The target is an ASCH domain-containing protein from Cytophagales, possibly just one domain of it: MATNKNRVKKYIAESINLEDIYYESILSKTKTTTIRIGYVIFNDITTNLTFNSKPTIKAIIKKLDYSKTFRALDKNDAVNDGYESVDKLKNDLKKYYPDIEDDSPLTIITFLPL

The starting design is a 64-residue minibinder: MLKDVFPEIEEVFSEEELDKIRRELLESSNKAKVRKDGKIYSFKRIGDKMYASVHDEKVEELFQ

A model of the two together, with the target as the first chain:
């Protein structure tokens, strides 16, 4: 059960998969980020935002921010991610990442739909 | 073009550096990458538009 810090997830992503519920907020630019546990990089600054039942959105990766841990998420991070509060953001992150811890490193991905 | 996507770019790069980036995007390839002040800036031309992406250079140490 002990989580070793050398098990921090790191990978090269080819797309960004998102829940359908975020589609409209992404188009309206009220959600401009998505958050992943660990470290993610992209080989190209263009990528696809993919959904289960919504059309794919082509986007630019404007920024990859590796400076935050789960504990350090603040109100501005939550608003950019389309949430009204840090608590609601953190609750959803725990749903997606049940093993997330306060010191878990995050990648905050800022995207721009084309 | 670059100002539209990255408004502070003139505060990060000199005019000479910006001219070099523009030339690379227009004349040599659709892509350019520049490391400056601990960050990696990746540029891409798509049609008549130019886009930029930025991330902290230290992440590369994790992927070596």
């Amino acid at each position: 059960m002990a989580t070793n810090k050398n098990r921090v997830k790191k990978y090269i992503a080819e797309s960004i998969n998102l829940e359908d519920i975020y589609y409209e907020s992404i188009l309206s630019k009220t959600k401009t980020t998505t958050i992943r546990i660990g470290y993610v990089i992209f080989n190209d600054i263009t990528t696809n935002l993919t959904f289960n039942s919504k059309p794919t959105i082509k986007a630019i990766i404007k920024k990859l921010d590796y400076s935050k841990t789960f504990r350090a998420l603040d109100k501005n991070d939550a608003v950019n991610d389309g949430y009204e509060s840090v608590d609601k953001l953190k609750n959803d992150l725990k749903k997606y990442y049940p093993d997330i811890e306060d010191d878990s490193p995050l990648t905050i991905i800022t995207f721009l739909p084309l | 073009m670059l100002k539209d996507v990255f408004p502070e770019i003139e505060e990060v790069f000199s005019e000479e550096e910006l001219d070099k980036i523009r030339r690379e995007l227009l004349e040599s390839s659709n892509k350019a990458k520049v490391r400056k002040d601990g960050k990696i800036y990746s540029f891409k031309r798509i049609g008549d538009k130019m886009y930029a992406s930025v991330h902290d250079e230290k992440v590369e140490e994790l992927f070596q």

The site comprises the target's strand residues Lys10, Tyr11, Ile12, Tyr39, Ile41, Thr46, Ile60 through Leu64, and Leu112, along with its loop residues Asp44, Ile45, Tyr66 and Leu114. Every structure and binding outcome here comes from a predictive model, and none is measured. All edits are to the binder, and each variant is built from and compared with the incumbent, the best design so far.

Q: Binder Val54, in strand 3, makes backbone hydrogen bonds with target Lys62 and Leu64 and rests against target Lys63. Binder Phe63, in helix 3, contacts target Lys10, Tyr11, Tyr39 and Ile41. What does V54R/F63V do?

A: Computed binding goes down sharply, and the model cannot place the binder reliably. Arginine may be unwelcome beside the target's lysines, and valine probably covers less surface than a phenyl ring, but the two effects cannot be separated. The starting design remains the incumbent.

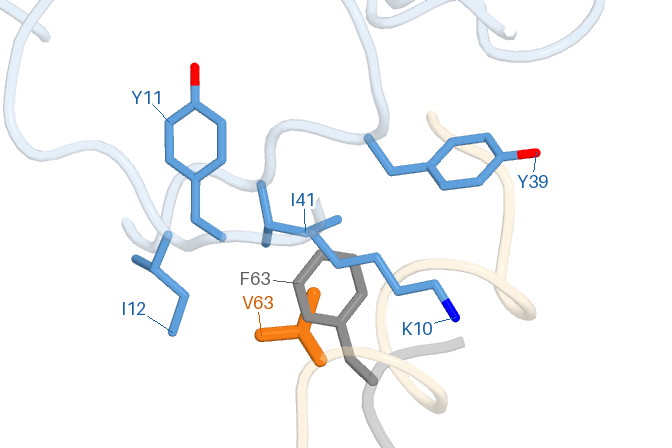
F63V with target Lys10, Tyr11, Ile12, Tyr39 and Ile41; in the close-ups, the old side chain is gray, the new one orange and the target's residues blue. The close-ups each come from a single predicted structure, whose polar contacts are dashed; the text goes by what most predictions agree on, which may be fewer bonds.

Q: In strand 2, binder Ser42 grazes target Ile45, while in helix 3, binder Val59 lies against target Ile41 and Tyr66. How does S42A/V59I compare?

A: It is a better predicted binder, and both edits carry forward. Ala42 still only grazes target Ile45, Ile59 contacts target Tyr39 and Tyr66, and binder Tyr51 gains a contact with target Leu112. Losing a hydroxyl and adding a carbon may both suit these nonpolar surroundings, though the gain belongs to the pair.

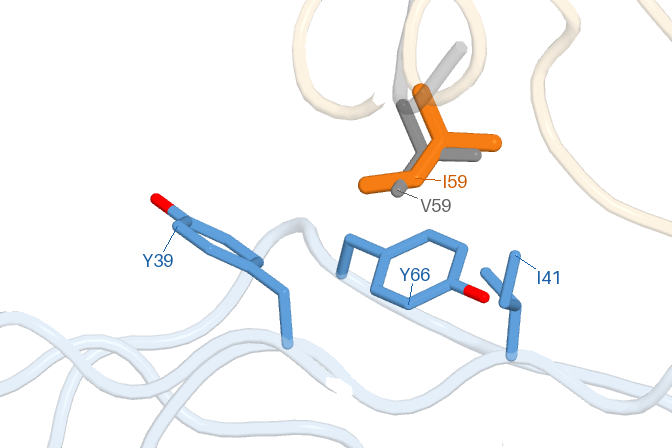
V59I with target Tyr39, Ile41 and Tyr66.

Q: Binder Lys44, in strand 2, forms a salt bridge with target Asp44, hydrogen-bonds to target Thr46 and leans on target Ile45. What follows from K44N?

A: The edit is predicted to be helpful and joins the incumbent. Asn44 hydrogen-bonds to both target Asp44 and Thr46 and keeps the Ile45 contact. Elsewhere, binder Phe6 meets target Leu112, binder His55 meets target Tyr66, and binder Glu8 forms a salt bridge with target Lys62. The shorter amide, able to donate and accept hydrogen bonds, may let the whole binder sit more snugly.

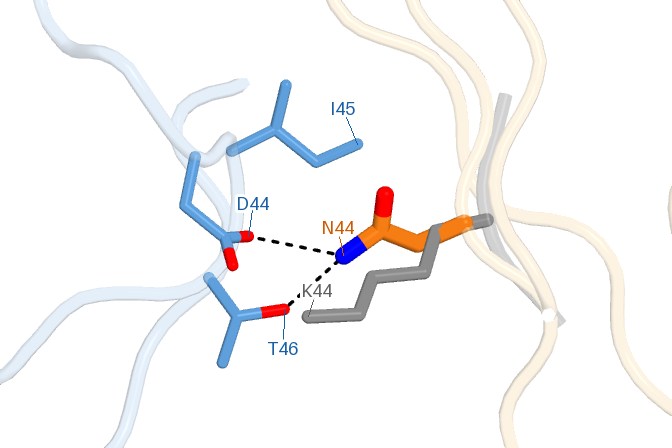
K44N with target Asp44, Ile45 and Thr46.

Q: Binder Ala42 has only a glancing contact with target Ile45. What happens when A42S restores the original serine?

A: The variant is far less likely to bind, by the model, and has no dependable docked position. Alanine therefore matters in this background, although its faint contact hardly explains so large an effect. A hydroxyl may fit poorly in a close, nonpolar space. Ala42 stays.

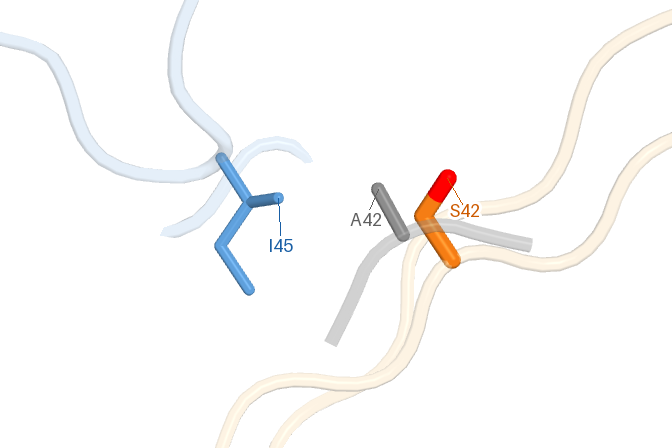
A42S beside target Ile45.

Q: Binder Glu8, in helix 1, makes a salt bridge with target Lys62, and binder Phe43, in strand 2, brushes target Ile45. What is the effect of E8Y/F43I?

A: The pair is predicted to be very harmful and is dropped. Tyr8 only skims target Lys62, and Ile43 has no lasting target contact. Binder Phe6 also loses target Leu112, and binder Asn44 loses its hydrogen bond to target Thr46. The missing charge pair may be responsible, or the smaller residue at 43 may unsettle the binder's fold.

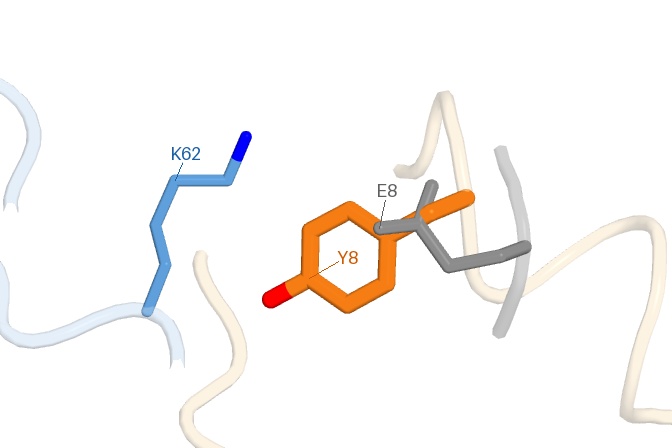
E8Y beside target Lys62.

Q: Binder Lys31, in strand 1, forms a salt bridge with target Asp44. Binder Leu62, in helix 3, lies against target Tyr39 and makes a backbone hydrogen bond to target Lys10. How does K31L/L62M fare?

A: It is a much poorer predicted binder, with no trustworthy pose, so the incumbent stands. Leucine cannot pair with an aspartate's charge, and flexible methionine may fit the tyrosine less well. Either edit could account for the loss.

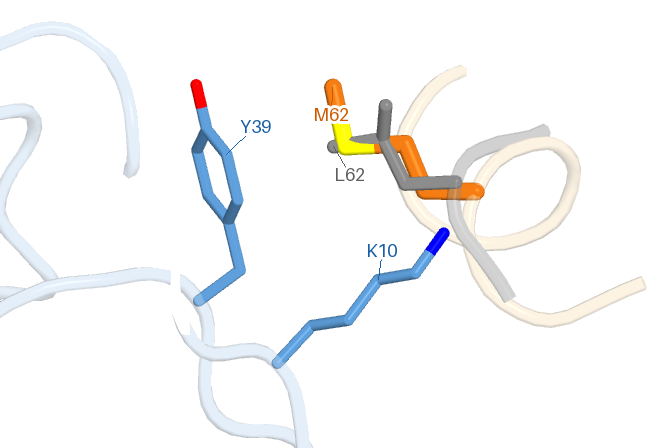
L62M with target Lys10 and Tyr39.

Q: Binder Ala52, in strand 3, lightly touches target Ile45, Ile60, Ile61 and Lys62. Binder Ile59 now sits against target Tyr39, Ile41 and Tyr66. What comes of A52I/I59D?

A: Computed binding falls steeply, the placement becomes uncertain, and neither edit is kept. Isoleucine may crowd the strands at 52, while aspartate at 59 would put a charge against a hydrophobic patch. Their separate costs are unknown.

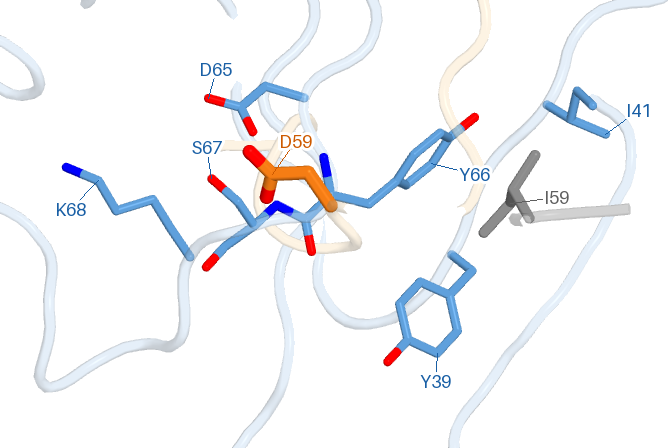
I59D, overlaid on the earlier design's pose, with nearby target residues including Tyr39, Ile41 and Tyr66.

Q: Binder Ala32, in strand 1, makes no consistent contact with the target. What does the model make of A32D?

A: It predicts the edit to be strongly harmful, and alanine is retained. Asp32 makes no consistent target contact either, yet binder Asn44 loses its hydrogen bond to target Thr46. The effect is probably indirect: aspartate is a poor strand former and may distort the sheet that presents Asn44.

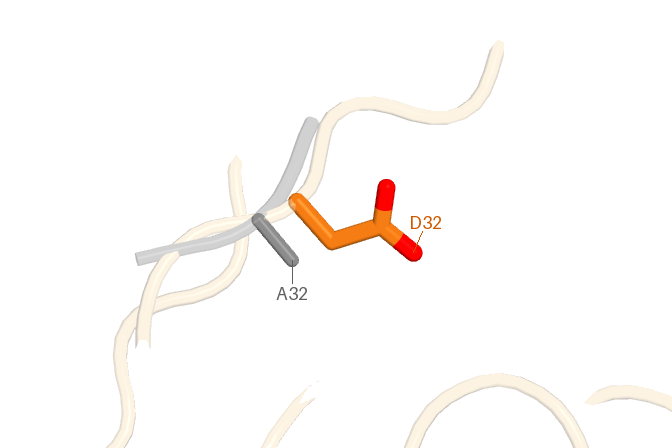
A32D, with no target residue close enough to be drawn.

Q: Binder Lys20, in helix 2, has no regular partner on the target. What does the charge reversal K20E bring?

A: It is predicted to be harmless, with no clear benefit, so the incumbent keeps its lysine. Glu20 likewise stays clear of the target. Both residues are comfortable in helices, which probably explains the tolerance.

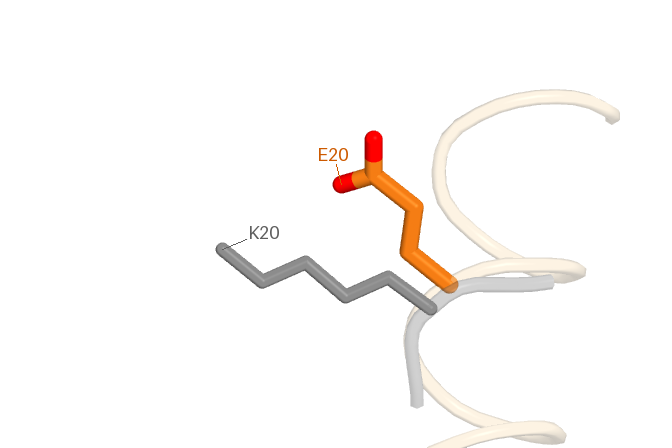
K20E, with no target residue within drawing range.

Q: Binder Phe43 just reaches target Ile45, and binder Ile59 contacts target Tyr39, Ile41 and Tyr66. Where does F43A/I59V leave the design?

A: It is much less likely to bind, by the model, which finds no convincing arrangement. Both edits are discarded. Valine was present in the starting design, which did dock, so suspicion falls more on the loss of a ring that may brace the binder's core. Neither edit is isolated, however.

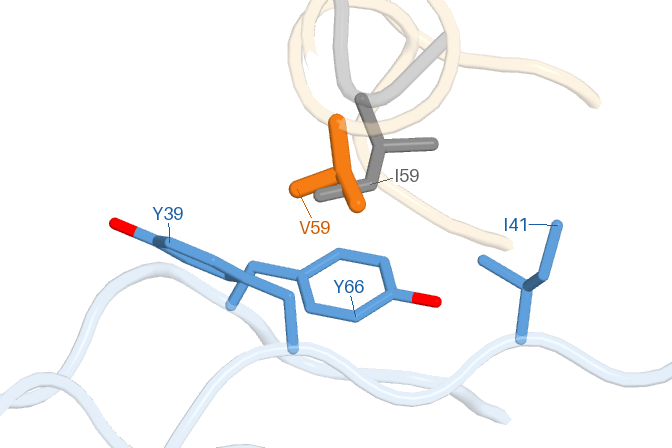
I59V with target Tyr39, Ile41 and Tyr66.

Q: Binder Lys31 pairs its charge with target Asp44. What happens with K31N alone?

A: Computed binding drops a long way, and the pose becomes unreliable. Asparagine is short and neutral, so, like the leucine tried earlier, it cannot make the salt bridge. This position appears to need lysine's reach and charge, and Lys31 stays.

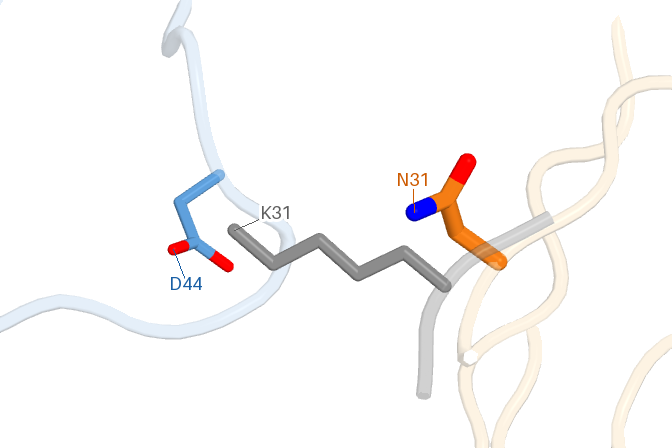
K31N beside target Asp44.

Q: Binder Val54 bonds through its backbone to target Lys62 and Leu64 and touches target Lys63. Binder Leu62 contacts target Lys10 and Tyr39. How does V54K/L62M perform?

A: The combination is predicted to be severely harmful, with no well-defined complex, and is set aside. Lysine, like arginine before it, replaces a good strand former with a positive charge near target lysines. That is a plausible cause, but the methionine could also be to blame.

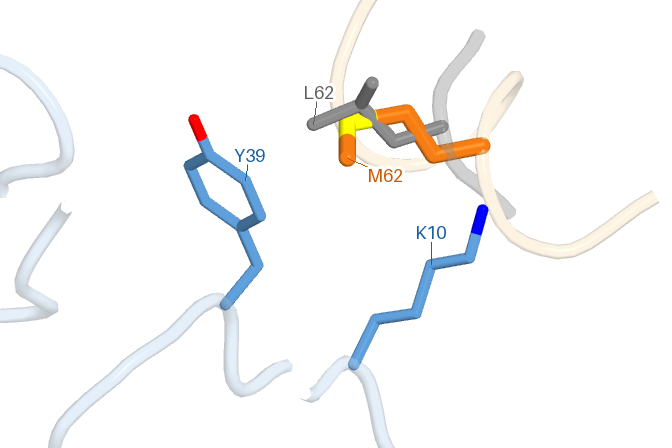
L62M beside target Lys10 and Tyr39.

Q: Neither binder Asp4, in a loop, nor binder Glu61, in helix 3, holds a contact with the target. What is the result of D4N/E61K?

A: Computed binding goes up, and this variant becomes the incumbent. Neither Asn4 nor Lys61 gains a stable partner on the target, so the contacts do not explain the improvement. The pair makes the binder more positive and may alter its internal interactions, but neither edit can be credited alone.

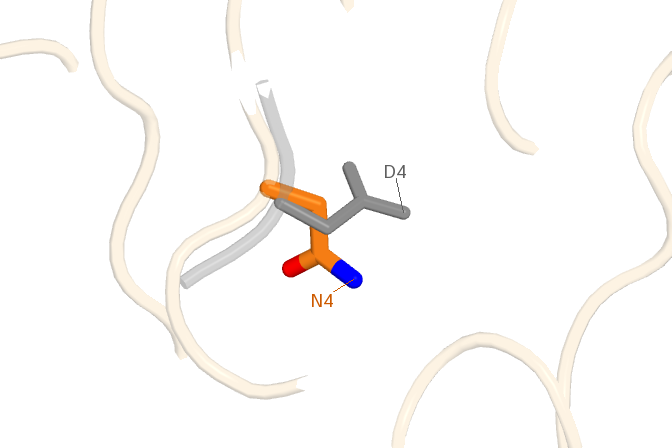
D4N, with no target residue near enough to show.

Q: Binder Ala42 sits just within reach of target Ile45. How does A42D turn out?

A: It gives a far poorer predicted binder that the model cannot dock with confidence, so alanine remains. Together with the serine result, this suggests that the space beside target Ile45 suits a small, nonpolar side chain.

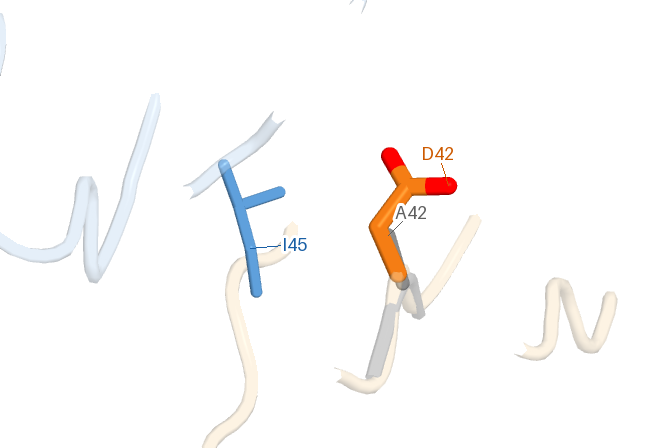
A42D, overlaid on the earlier design's pose, beside target Ile45.

Q: Binder Ile46, in strand 2, makes light contact with target Thr46, Ile60 and Leu114. Binder Leu62 rests on target Tyr39, and its backbone bonds to target Lys10. What does I46K/L62I do?

A: Computed binding goes down heavily, no credible pose emerges, and the incumbent is unchanged. Lysine brings a charge to a largely nonpolar spot, while isoleucine branches next to the backbone and may suit the helix less well than leucine. Either or both could be responsible.

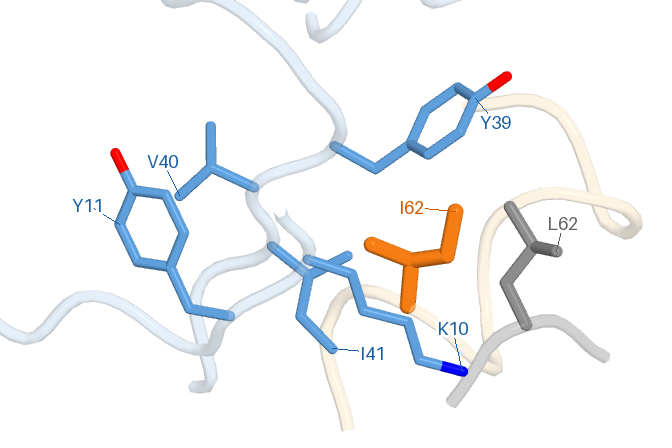
L62I, overlaid on the earlier design's pose, with target Lys10, Tyr11, Tyr39, Val40 and Ile41.

Q: The ring of binder Phe63 spans target Lys10, Tyr11, Tyr39 and Ile41. What is the effect of F63I by itself?

A: The variant is less likely to bind, by the model, and is not adopted. It still docks, but Ile63 keeps only the contact with target Ile41. Hydrophobicity alone seems insufficient here, since the broad ring reaches parts of the patch that isoleucine misses.

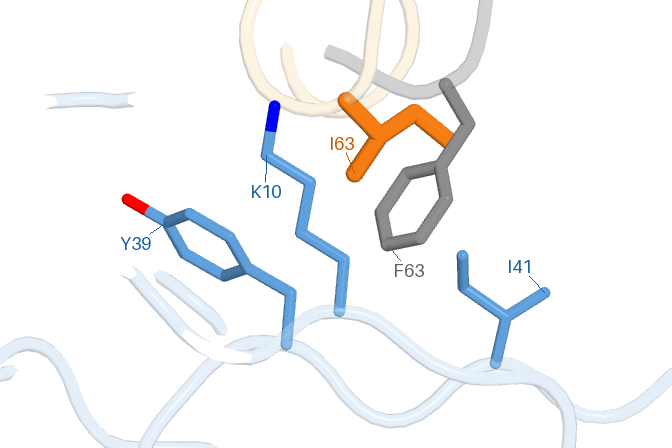
F63I, with the old binder overlaid on the new pose, beside target Lys10, Tyr39 and Ile41.

Q: Binder Asn44 hydrogen-bonds to target Asp44 and Thr46 and touches target Ile45, while binder Phe63 covers target Lys10, Tyr11, Tyr39 and Ile41. How does N44K/F63H compare?

A: It is a considerably poorer predicted binder, lacking a secure pose, and both edits are rejected. Lysine undoes an earlier predicted gain, and histidine offers a smaller, more polar ring to a largely hydrophobic patch. Both may contribute.

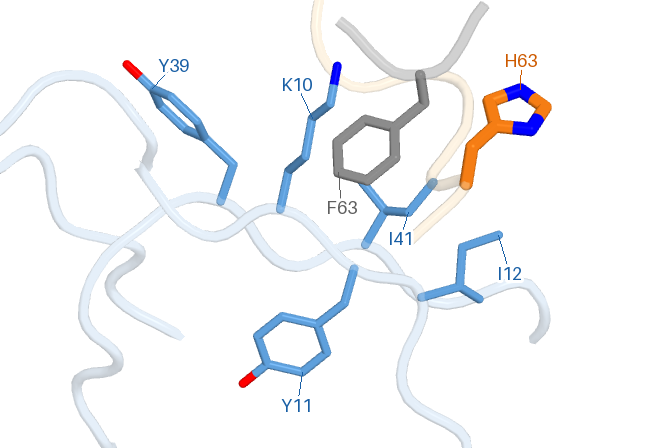
F63H, overlaid on the earlier design's pose, with target Lys10, Tyr11, Ile12, Tyr39 and Ile41.

The best design overall carries D4N/S42A/K44N/V59I/E61K. It is a far better predicted binder than the starting design, and its interface is modelled with confidence: MLKNVFPEIEEVFSEEELDKIRRELLESSNKAKVRKDGKIYAFNRIGDKMYASVHDEKIEKLFQ

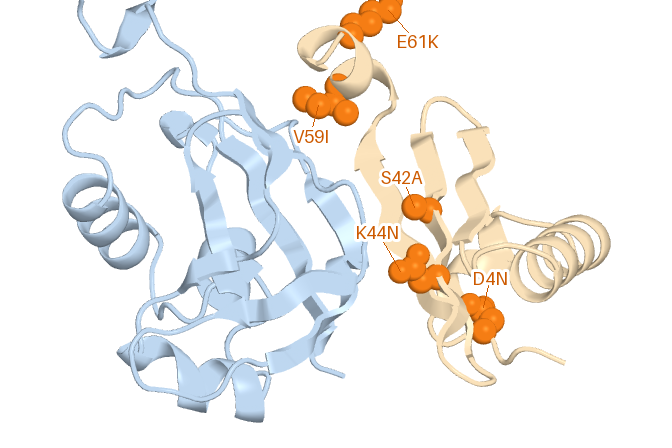
The whole final complex, with the target pale blue, the binder pale orange and the side chains that differ from the start as orange spheres.

The predictions favor a binder that lays a strand along target Ile61 to Leu64, with binder Ser53 and Val54 supplying hydrogen bonds and His55 resting against target Leu64 and Tyr66. Next to this strand, the target patch of Tyr11, Tyr39, Ile41 and Tyr66 suits hydrophobic residues on binder helix 3: isoleucine at 59, leucine at 62 and a broad aromatic ring at 63. Binder Phe6 and Tyr51 cover a second patch at target Ile60, Leu112 and Leu114, and binder Glu8 pairs with target Lys62, though none of these three is edited alone.

Around target Asp44, Ile45 and Thr46, the predictions favor lysine at binder position 31, asparagine at 44 and a small, nonpolar alanine at 42. Single edits argue against neutralizing Lys31, putting a polar residue at 42, introducing aspartate at 32 or trading the Phe63 ring for isoleucine. With less certainty, because the evidence comes from paired edits, the predictions also discourage charges at binder positions 46, 54 and 59, extra bulk at 52, and the loss of Phe43.